User: The target is a sigma-70 family RNA polymerase sigma factor from Myxococcia.

Target sequence: MPVSNTMGWPDQKAAGQPIEEESPIDDEALVESLRSGDPGAPARFFDAYGRYVERLLLRVLGRDPDLEDLLHDVFAEALGNIEQLRDPTRLKGWLTRMTVFIARGMLRRRRRHGWLAFVPDEKLPSMPSPSTPPEARDLLNRVFAVLQRLRPNHRIAFSLRYIEGMTLPEAAEASGVSLATFKRWLKASNRAFMSSAQRIDRALYEELLNTPRWGSLS

Starting minibinder: MEFDEFMKLAKELAEAVESGDEEKIREVAEEIKRKYNPEEINDGLLHFFLHYYRYRGSMSEIWSLL

Backbone model:
Amino acid sequence: MPVSNTMGWPDQKAAGQPIEEESPIDDEALVESLRSGDPGAPARFFDAYGRYVERLLLRVLGRDPDLEDLLHDVFAEALGNIEQLRDPTRLKGWLTRMTVFIARGMLRRRRRHGWLAFVPDEKLPSMPSPSTPPEARDLLNRVFAVLQRLRPNHRIAFSLRYIEGMTLPEAAEASGVSLATFKRWLKASNRAFMSSAQRIDRALYEELLNTPRWGSLS
Amino acid sequence: MEFDEFMKLAKELAEAVESGDEEKIREVAEEIKRKYNPEEINDGLLHFFLHYYRYRGSMSEIWSLL
Repeated sequence: MPVSNTMGWPDQKAAGQPIEEESPIDDEALVESLRSGDPGAPARFFDAYGRYVERLLLRVLGRDPDLEDLLHDVFAEALGNIEQLRDPTRLKGWLTRMTVFIARGMLRRRRRHGWLAFVPDEKLPSMPSPSTPPEARDLLNRVFAVLQRLRPNHRIAFSLRYIEGMTLPEAAEASGVSLATFKRWLKASNRAFMSSAQRIDRALYEELLNTPRWGSLS
Repeated sequence: MEFDEFMKLAKELAEAVESGDEEKIREVAEEIKRKYNPEEINDGLLHFFLHYYRYRGSMSEIWSLL
């Protein structure tokens, strides 16, 4: 499902202005314009960071029917709390932590209210395929099917480290926890991932387990 | 560890394996092992396989070279 700008902020270029070269976004200027109530600032904020937040949500959640709603929730929350950002140069990190926090909250709500969120028969991930050869491997879809079985903190830790590719300190900061705590979560998540893969996708599990170095991730 | 440099080298290794270029396989595998310790290699390979869908060989083949 592509994300469409028709559901986002309006964006029109001013008529009659010269065409200018694209410039990097100055986070300090953007934060100041948001704080001062510049009516064009929210659209510029979404233009600057919307694809980043969308990509981060996609890498944490995979294909998810609520992804567009969460994208808007992140920006609504960020706009409502922009005064709490003390150092404008930290805008991206602050937004990253907010994005992770909101995604984790959604995963926790699904787990608590669970049987509806656990309606099992997503057509794509659960049906055994016939012997049709894969024309393009979609390893990430199989990985996300396993990740759906993990506790929210484990899913977040695995996704930030291995799918988004953050360093351990970056992922800990994005998660709002100490490095030591994040390392414990990641270790537990690696074990939970392998245990779940064994149950629901034995081919994936065997590929990963049959490599001696993969088994040392715990 | 940032994965960007590892991804470049891992892609080169995977392409060499697919082409059967034994000298290139050895050269790239040695460079990876020189630059990274075993824990970093395990982290990097998991990340690589989650992002490089075009590799048609087995994950175990790449792991065995490193």

Both the complexes and the binding outcomes discussed here are computed predictions, not measurements.

Is the binder predicted to be worse after L50Y than at the start?

Expert: Yes, it is predicted to bind far worse. Binder Leu50 rests against target Tyr162, whereas the mutant has no reliable placement on the target. Tyrosine is probably too large or polar for this hydrophobic spot. The starting design remains the running best.

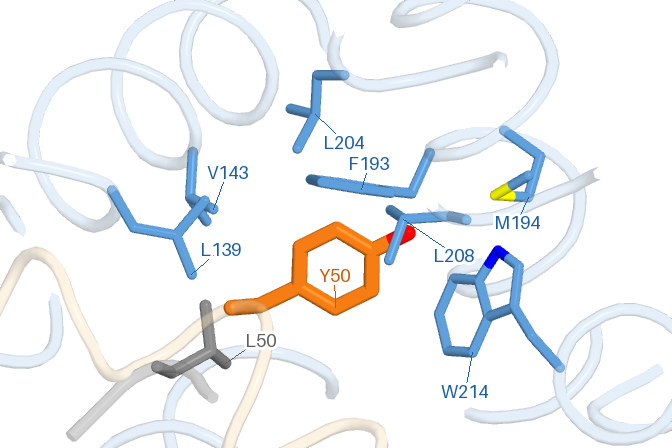
L50Y is overlaid on the earlier pose near target Leu139, Val143 and Trp214, with the old side chain gray, the new one orange and target residues blue. Here and below, any dashes link polar atoms that lie close in one sampled model; a bond that most other predictions lack is treated as absent in the text.

User: Judge the N42Q/L46I/F49Y/E61K mutant: does predicted binding drop?

Expert: No, it climbs, making this the running best. In a shifted pose, binder Tyr49 hydrogen-bonds to target Glu207 and lies against Leu208, where phenylalanine only grazes target Leu139. Binder Arg56 gains a salt bridge to target Glu207. Binder Gln42 keeps target Leu217 but loses Arg213, Ile46 keeps target Tyr162 and Trp214 but loses Phe158, and position 61 has no lasting contact either way. This mutant alone cannot assign credit among the four substitutions.

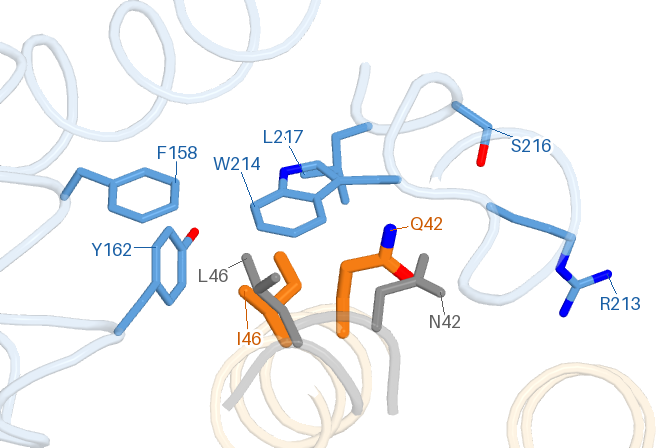
L46I and N42Q are shown with target Phe158, Tyr162, Arg213, Trp214 and Leu217.

User: Say whether M1T raises predicted binding.

Expert: It doesn't; predicted binding is about flat. Binder Met1 skims target Arg161 and Thr167, while threonine touches target Gly165. Binder Glu2 gains a salt bridge to target Arg161 and a backbone hydrogen bond with Gly165, yet these bring no clear benefit, so Met1 stays.

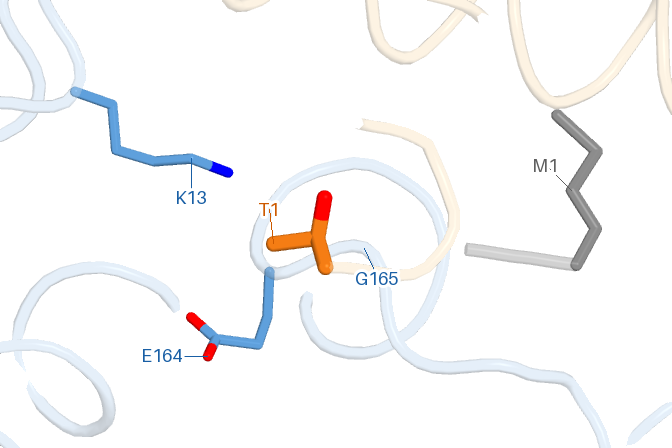
M1T appears near target Lys13, Glu164 and Gly165, with the old binder overlaid on the new pose.

User: What happens to predicted affinity when F3Q/D43Q/H47S/W63V is introduced?

Expert: It falls steeply, and no convincing complex forms. In the running best, Phe3, Asp43 and His47 hold the target around Arg161 and Tyr162, while Trp63 engages target Thr211, Pro212 and Arg213. Removing three rings and a charge plausibly weakens both patches, though the effects cannot be separated. None is kept.

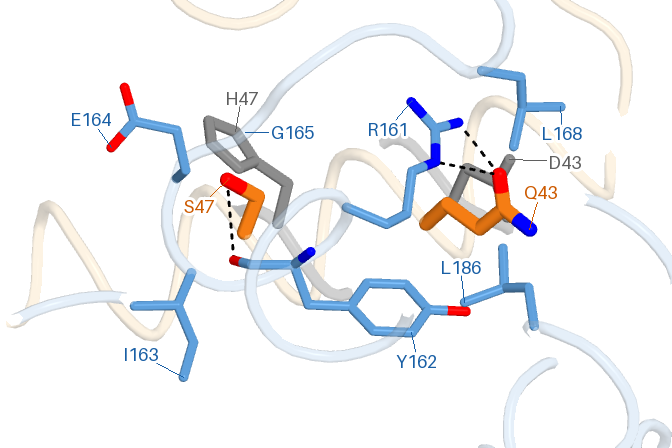
D43Q and H47S are shown with target Arg161, Tyr162 and Gly165.

User: Is the binder expected to be worse after M1E/F3Y/I46P/R56K than the running best?

Expert: Yes, far worse, with no dependable pose, so the mutant is dropped. Binder Ile46 meets target Tyr162 and Trp214 from within helix 3, which proline could distort. That is only a suspicion, since the substitutions also alter the binder's N-terminal contacts and the side chain that pairs with target Glu207.

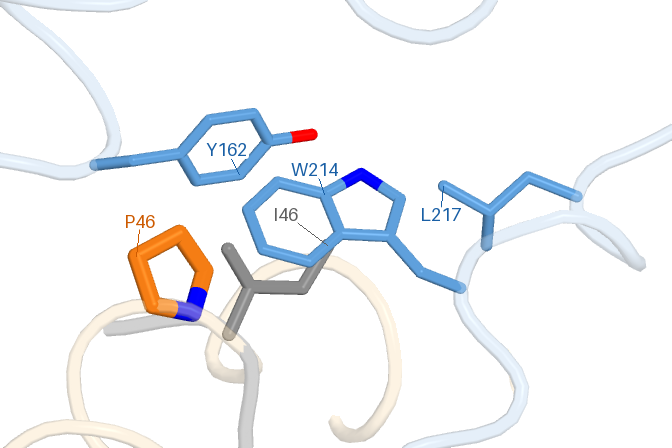
I46P is overlaid on the earlier pose beside target Tyr162, Trp214 and Leu217.

User: Judge the D43L mutant: does modelled binding drop?

Expert: Yes, it drops sharply, and the binder's placement becomes uncertain. Binder Asp43, in helix 3, forms a salt bridge with target Arg161 and a hydrogen bond to Tyr162. Leucine can make neither, which suggests that the carboxylate is an anchor. Asp43 stays.

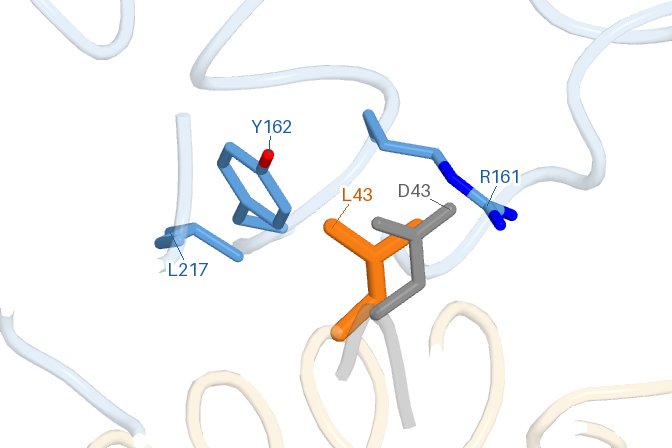
D43L is shown with target Arg161, Tyr162 and Leu217.

User: Say whether Y49L raises predicted binding.

Expert: It doesn't; the prediction is roughly unchanged. Binder Leu49 loses tyrosine's hydrogen bond to target Glu207 and only brushes Leu208 and nearby target residues. The contacts don't explain why this costs so little. The running best keeps Tyr49.

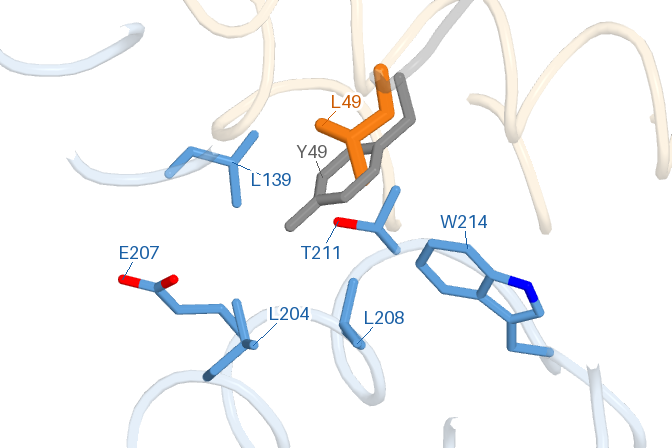
Y49L is shown with target Leu139, Glu207, Leu208 and Trp214.

User: What does L50H do to expected affinity?

Expert: It falls a long way, leaving no trustworthy pose. Binder Leu50 nestles against target Phe158 and Tyr162, and its backbone hydrogen-bonds to target Trp9. Histidine fares as badly as tyrosine, so this site seems to prefer an aliphatic side chain to a ring with polar groups. Leu50 stays.

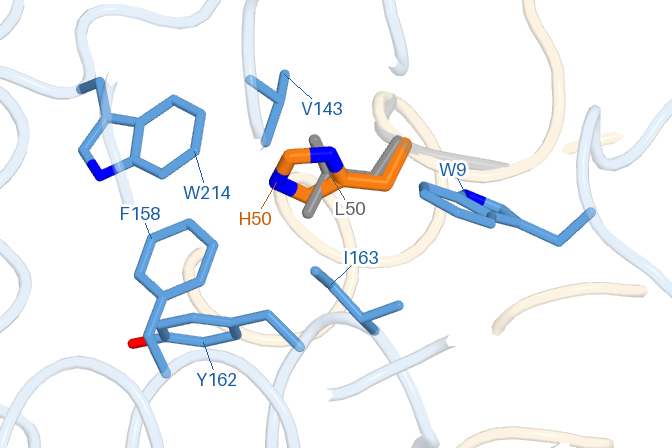
L50H is overlaid on the earlier pose among target Trp9, Val143, Phe158 and Tyr162.

User: Is the I46L mutant predicted to bind worse than the running best?

Expert: Yes, it is. Binder Ile46 sits against target Tyr162 and Trp214, and restoring leucine leaves the docking uncertain. Leucine does fit there in the starting design, so the preference for isoleucine's branching may depend on the substitutions that accompany it. Ile46 is retained.

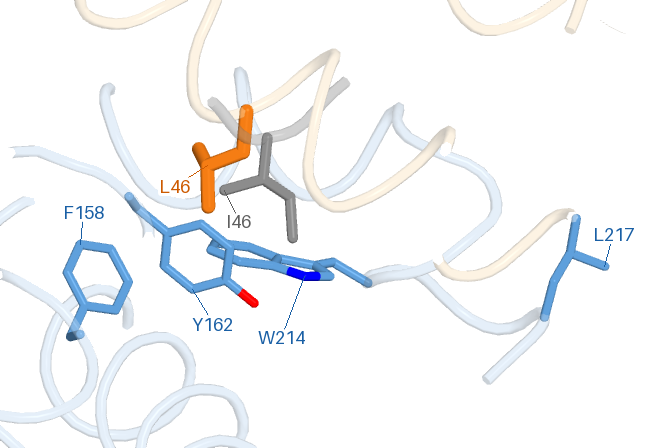
I46L is shown with target Phe158, Tyr162, Trp214 and Leu217.

User: Judge the S58M mutant: does computed binding drop?

Expert: No, it climbs, and Met58 joins the running best. Neither serine nor methionine makes a persistent target contact from this position in binder helix 4, so the contacts leave the gain unexplained.

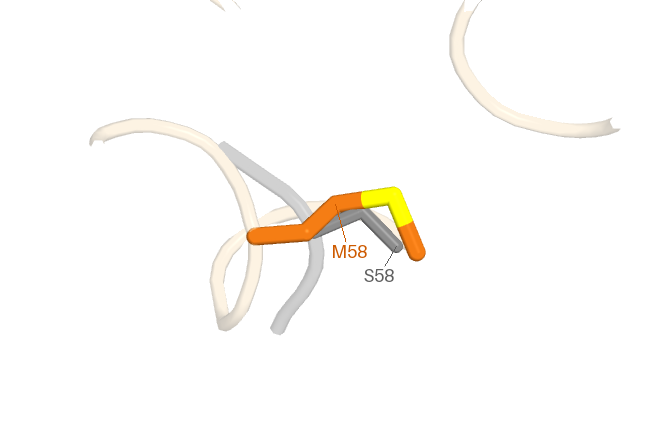
S58M is shown with no target residue close enough to draw.

User: Say whether F3M raises predicted binding.

Expert: It doesn't; it lowers it. Phe3, in binder helix 1, lies against target Arg161 and Gly165, while methionine reaches only Gly165. Binder Leu50 also loses touch with target Val143. A flat ring probably covers the arginine better than a flexible chain does, and Phe3 stays.

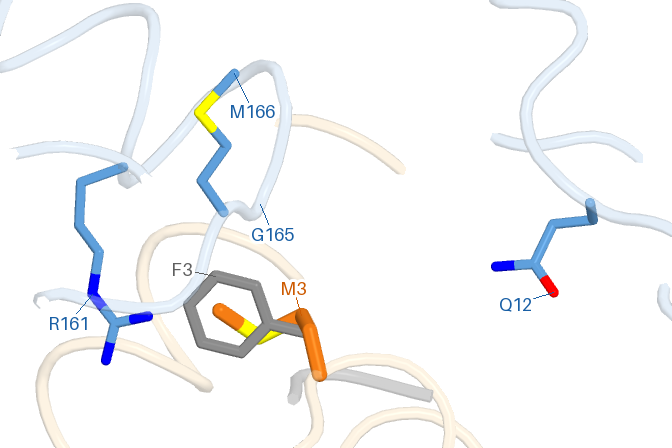
F3M is shown with target Gln12, Arg161, Gly165 and Met166.

User: What happens to modelled affinity when H47Y is introduced?

Expert: It rises, and Tyr47 is carried forward. Histidine here in binder helix 3 hydrogen-bonds to the backbone of target Tyr162; tyrosine instead presses against target Tyr162 and Gly165. Binder His51 picks up a hydrogen bond to that backbone and a contact with target Ile163, so the mutant appears to add packing while keeping the backbone satisfied.

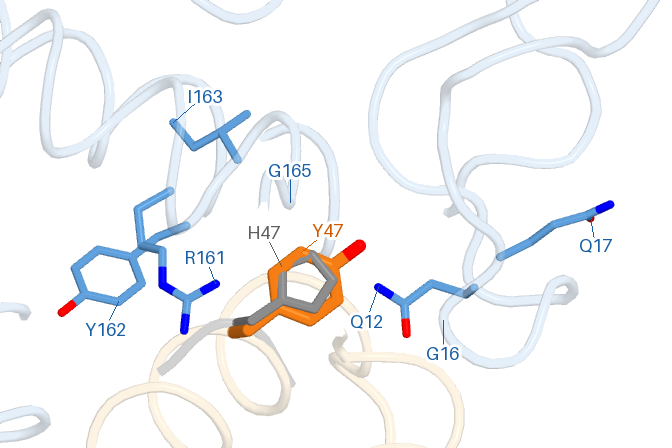
H47Y is shown with target Arg161, Tyr162, Ile163 and Gly165.

User: With Y49L on this running best, is the binder predicted to be worse?

Expert: Yes, far worse. Binder Leu49 still meets target Leu208 and Trp214 but loses the hydrogen bond and packing with Glu207. The pose moves, separating binder Arg56 from target Leu139 and binder Trp63 from target Pro212. The same substitution is neutral in the earlier design, so tyrosine's value apparently depends on the rest of the binder. Tyr49 stays.

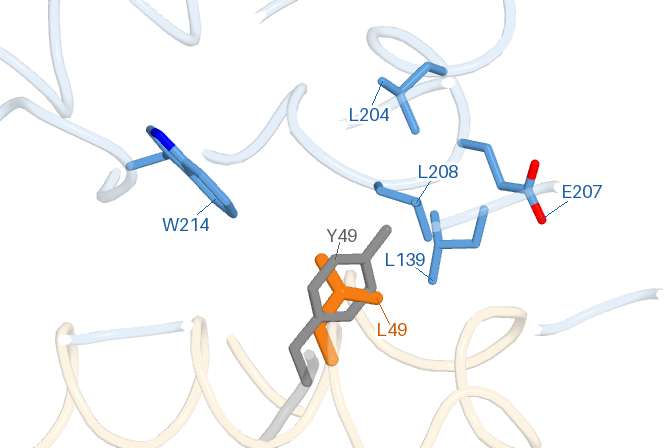
Y49L is shown with target Leu139, Glu207, Leu208 and Trp214.

User: Judge the H51D mutant: does predicted binding drop?

Expert: Yes, it drops heavily. Binder His51 hydrogen-bonds to the backbone of target Tyr162 and Ile163 and leans on Ile163, whereas aspartate only grazes target Ser4 and Thr6. A short carboxylate cannot donate hydrogen bonds to backbone carbonyls, which may explain the loss. His51 is kept.

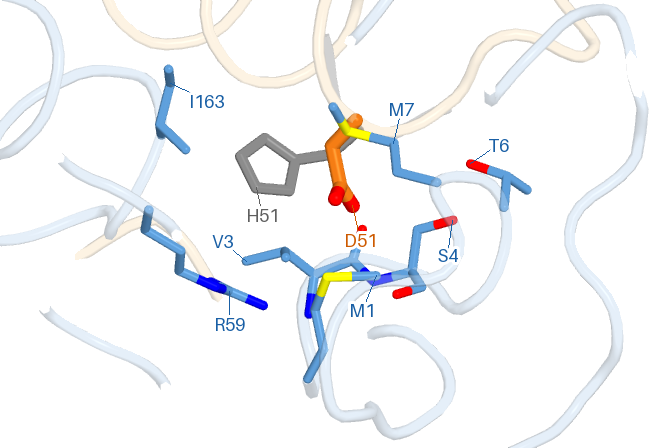
H51D is shown with target Ser4, Thr6, Met7 and Ile163.

User: Say whether G57P raises expected binding.

Expert: It does, and Pro57 enters the running best. Neither residue has a stable target contact from this spot in binder helix 4, but binder Glu39 gains a salt bridge with target Lys187. Proline may help indirectly by stiffening a backbone that glycine leaves flexible.

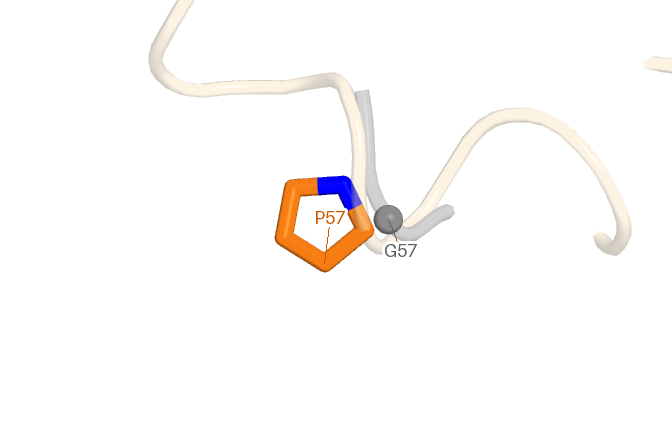
G57P is shown with no target residue near enough to draw.

User: What happens to predicted affinity with Y47R?

Expert: It falls greatly. Binder Arg47 keeps contact with target Tyr162 but gives up Gly165 and puts a positive charge beside target Arg161. Repulsion likely contributes to the altered pose, in which the binder's first three residues lose contacts with target Arg161 and Thr167. A new contact between binder Gln42 and target Trp214 does not compensate, and Tyr47 stays.

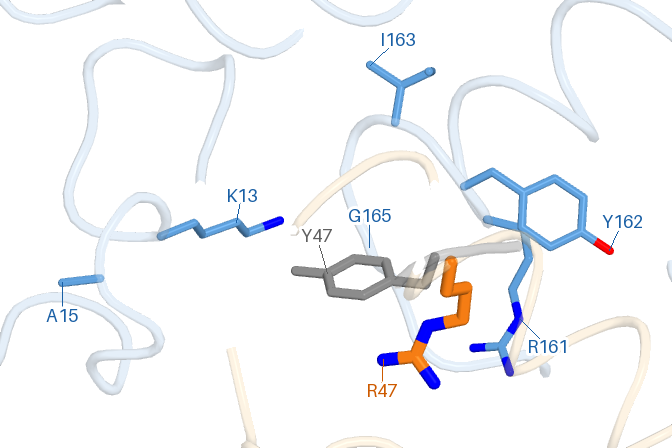
Y47R is shown with target Arg161, Tyr162 and Gly165.

User: Is the binder modelled as worse after Y53K than the running best?

Expert: Yes, modelled binding is weaker. Tyr53, in binder helix 4, touches target Asn5 and Ala136, while lysine scarcely reaches target Asp11. Binder Gln42 also loses a hydrogen bond to the backbone of target Arg213, and binder Trp63 parts from target Thr211. The ring seems to supply packing that lysine cannot, so Tyr53 remains.

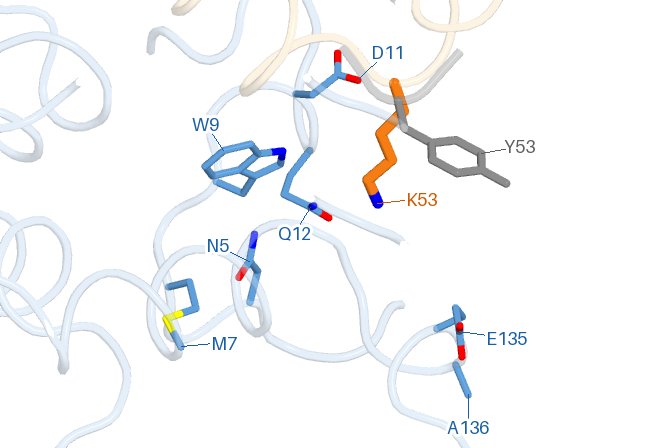
Y53K is shown with target Asn5, Asp11, Glu135 and Ala136.

User: Judge the E39D/I46L/R56K/M58L mutant: does predicted binding drop?

Expert: Yes, by a wide margin, and none of it is kept. The shorter binder Asp39 loses the salt bridge to target Lys187, and binder Lys56 still pairs with target Glu207 but leaves Leu139. Binder Leu46 adds contact with target Phe158, while position 58 still has no lasting partner. As the pose changes, binder Tyr53 gains target Leu139 and binder Tyr49 loses target Trp214. I46L is unfavorable alone in an earlier design, but its share here is unknown.

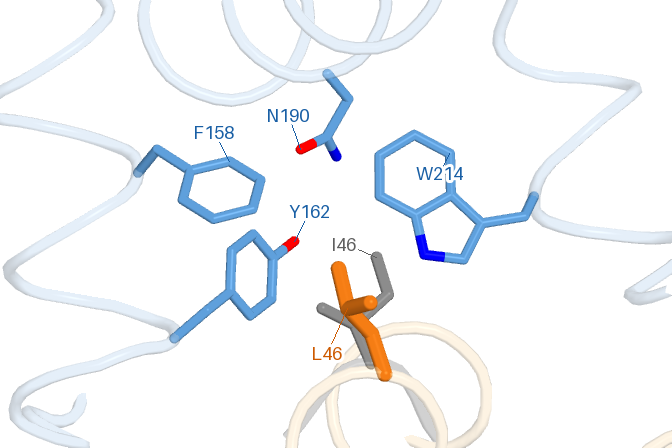
I46L is shown with target Phe158, Tyr162, Asn190 and Trp214.

User: Which design is best overall?

Expert: It is N42Q/L46I/H47Y/F49Y/G57P/S58M/E61K, which has a confidently modelled interface and is predicted to bind far better than the start.

Its sequence: MEFDEFMKLAKELAEAVESGDEEKIREVAEEIKRKYNPEEIQDGLIYFYLHYYRYRPMMSKIWSLL

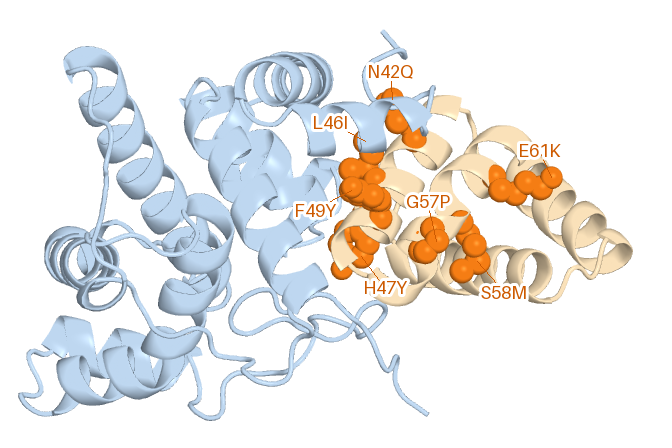
The final complex shows the target in pale blue and the binder in pale orange, with side chains that differ from the start as orange spheres.

User: What does this target want from a binder?

Expert: The predictions favor an interface built on binder helix 3. They favor a carboxylate at 43 for target Arg161 and Tyr162, and aliphatic Ile46 and Leu50 against the target's aromatic patch of Phe158, Tyr162 and Trp214. An uncharged ring at 47 and a hydrogen-bonding histidine at 51 suit the target around Tyr162 and Ile163, while binder Tyr49 and Arg56 engage target Glu207.

At the edges, the predictions prefer aromatic binder residues at 3 and 53. Binder Glu39, Gln42 and Trp63 also make contacts, though, like Arg56, they are never changed alone. Binder Pro57 and Met58 improve predicted binding without steadily touching the target.

The predictions disfavor polar rings at binder position 50, leucine at 43, positive charge at 47 and negative charge at 51. Even leucine at 46 or 49, accommodated in one design, can lower predicted binding in another.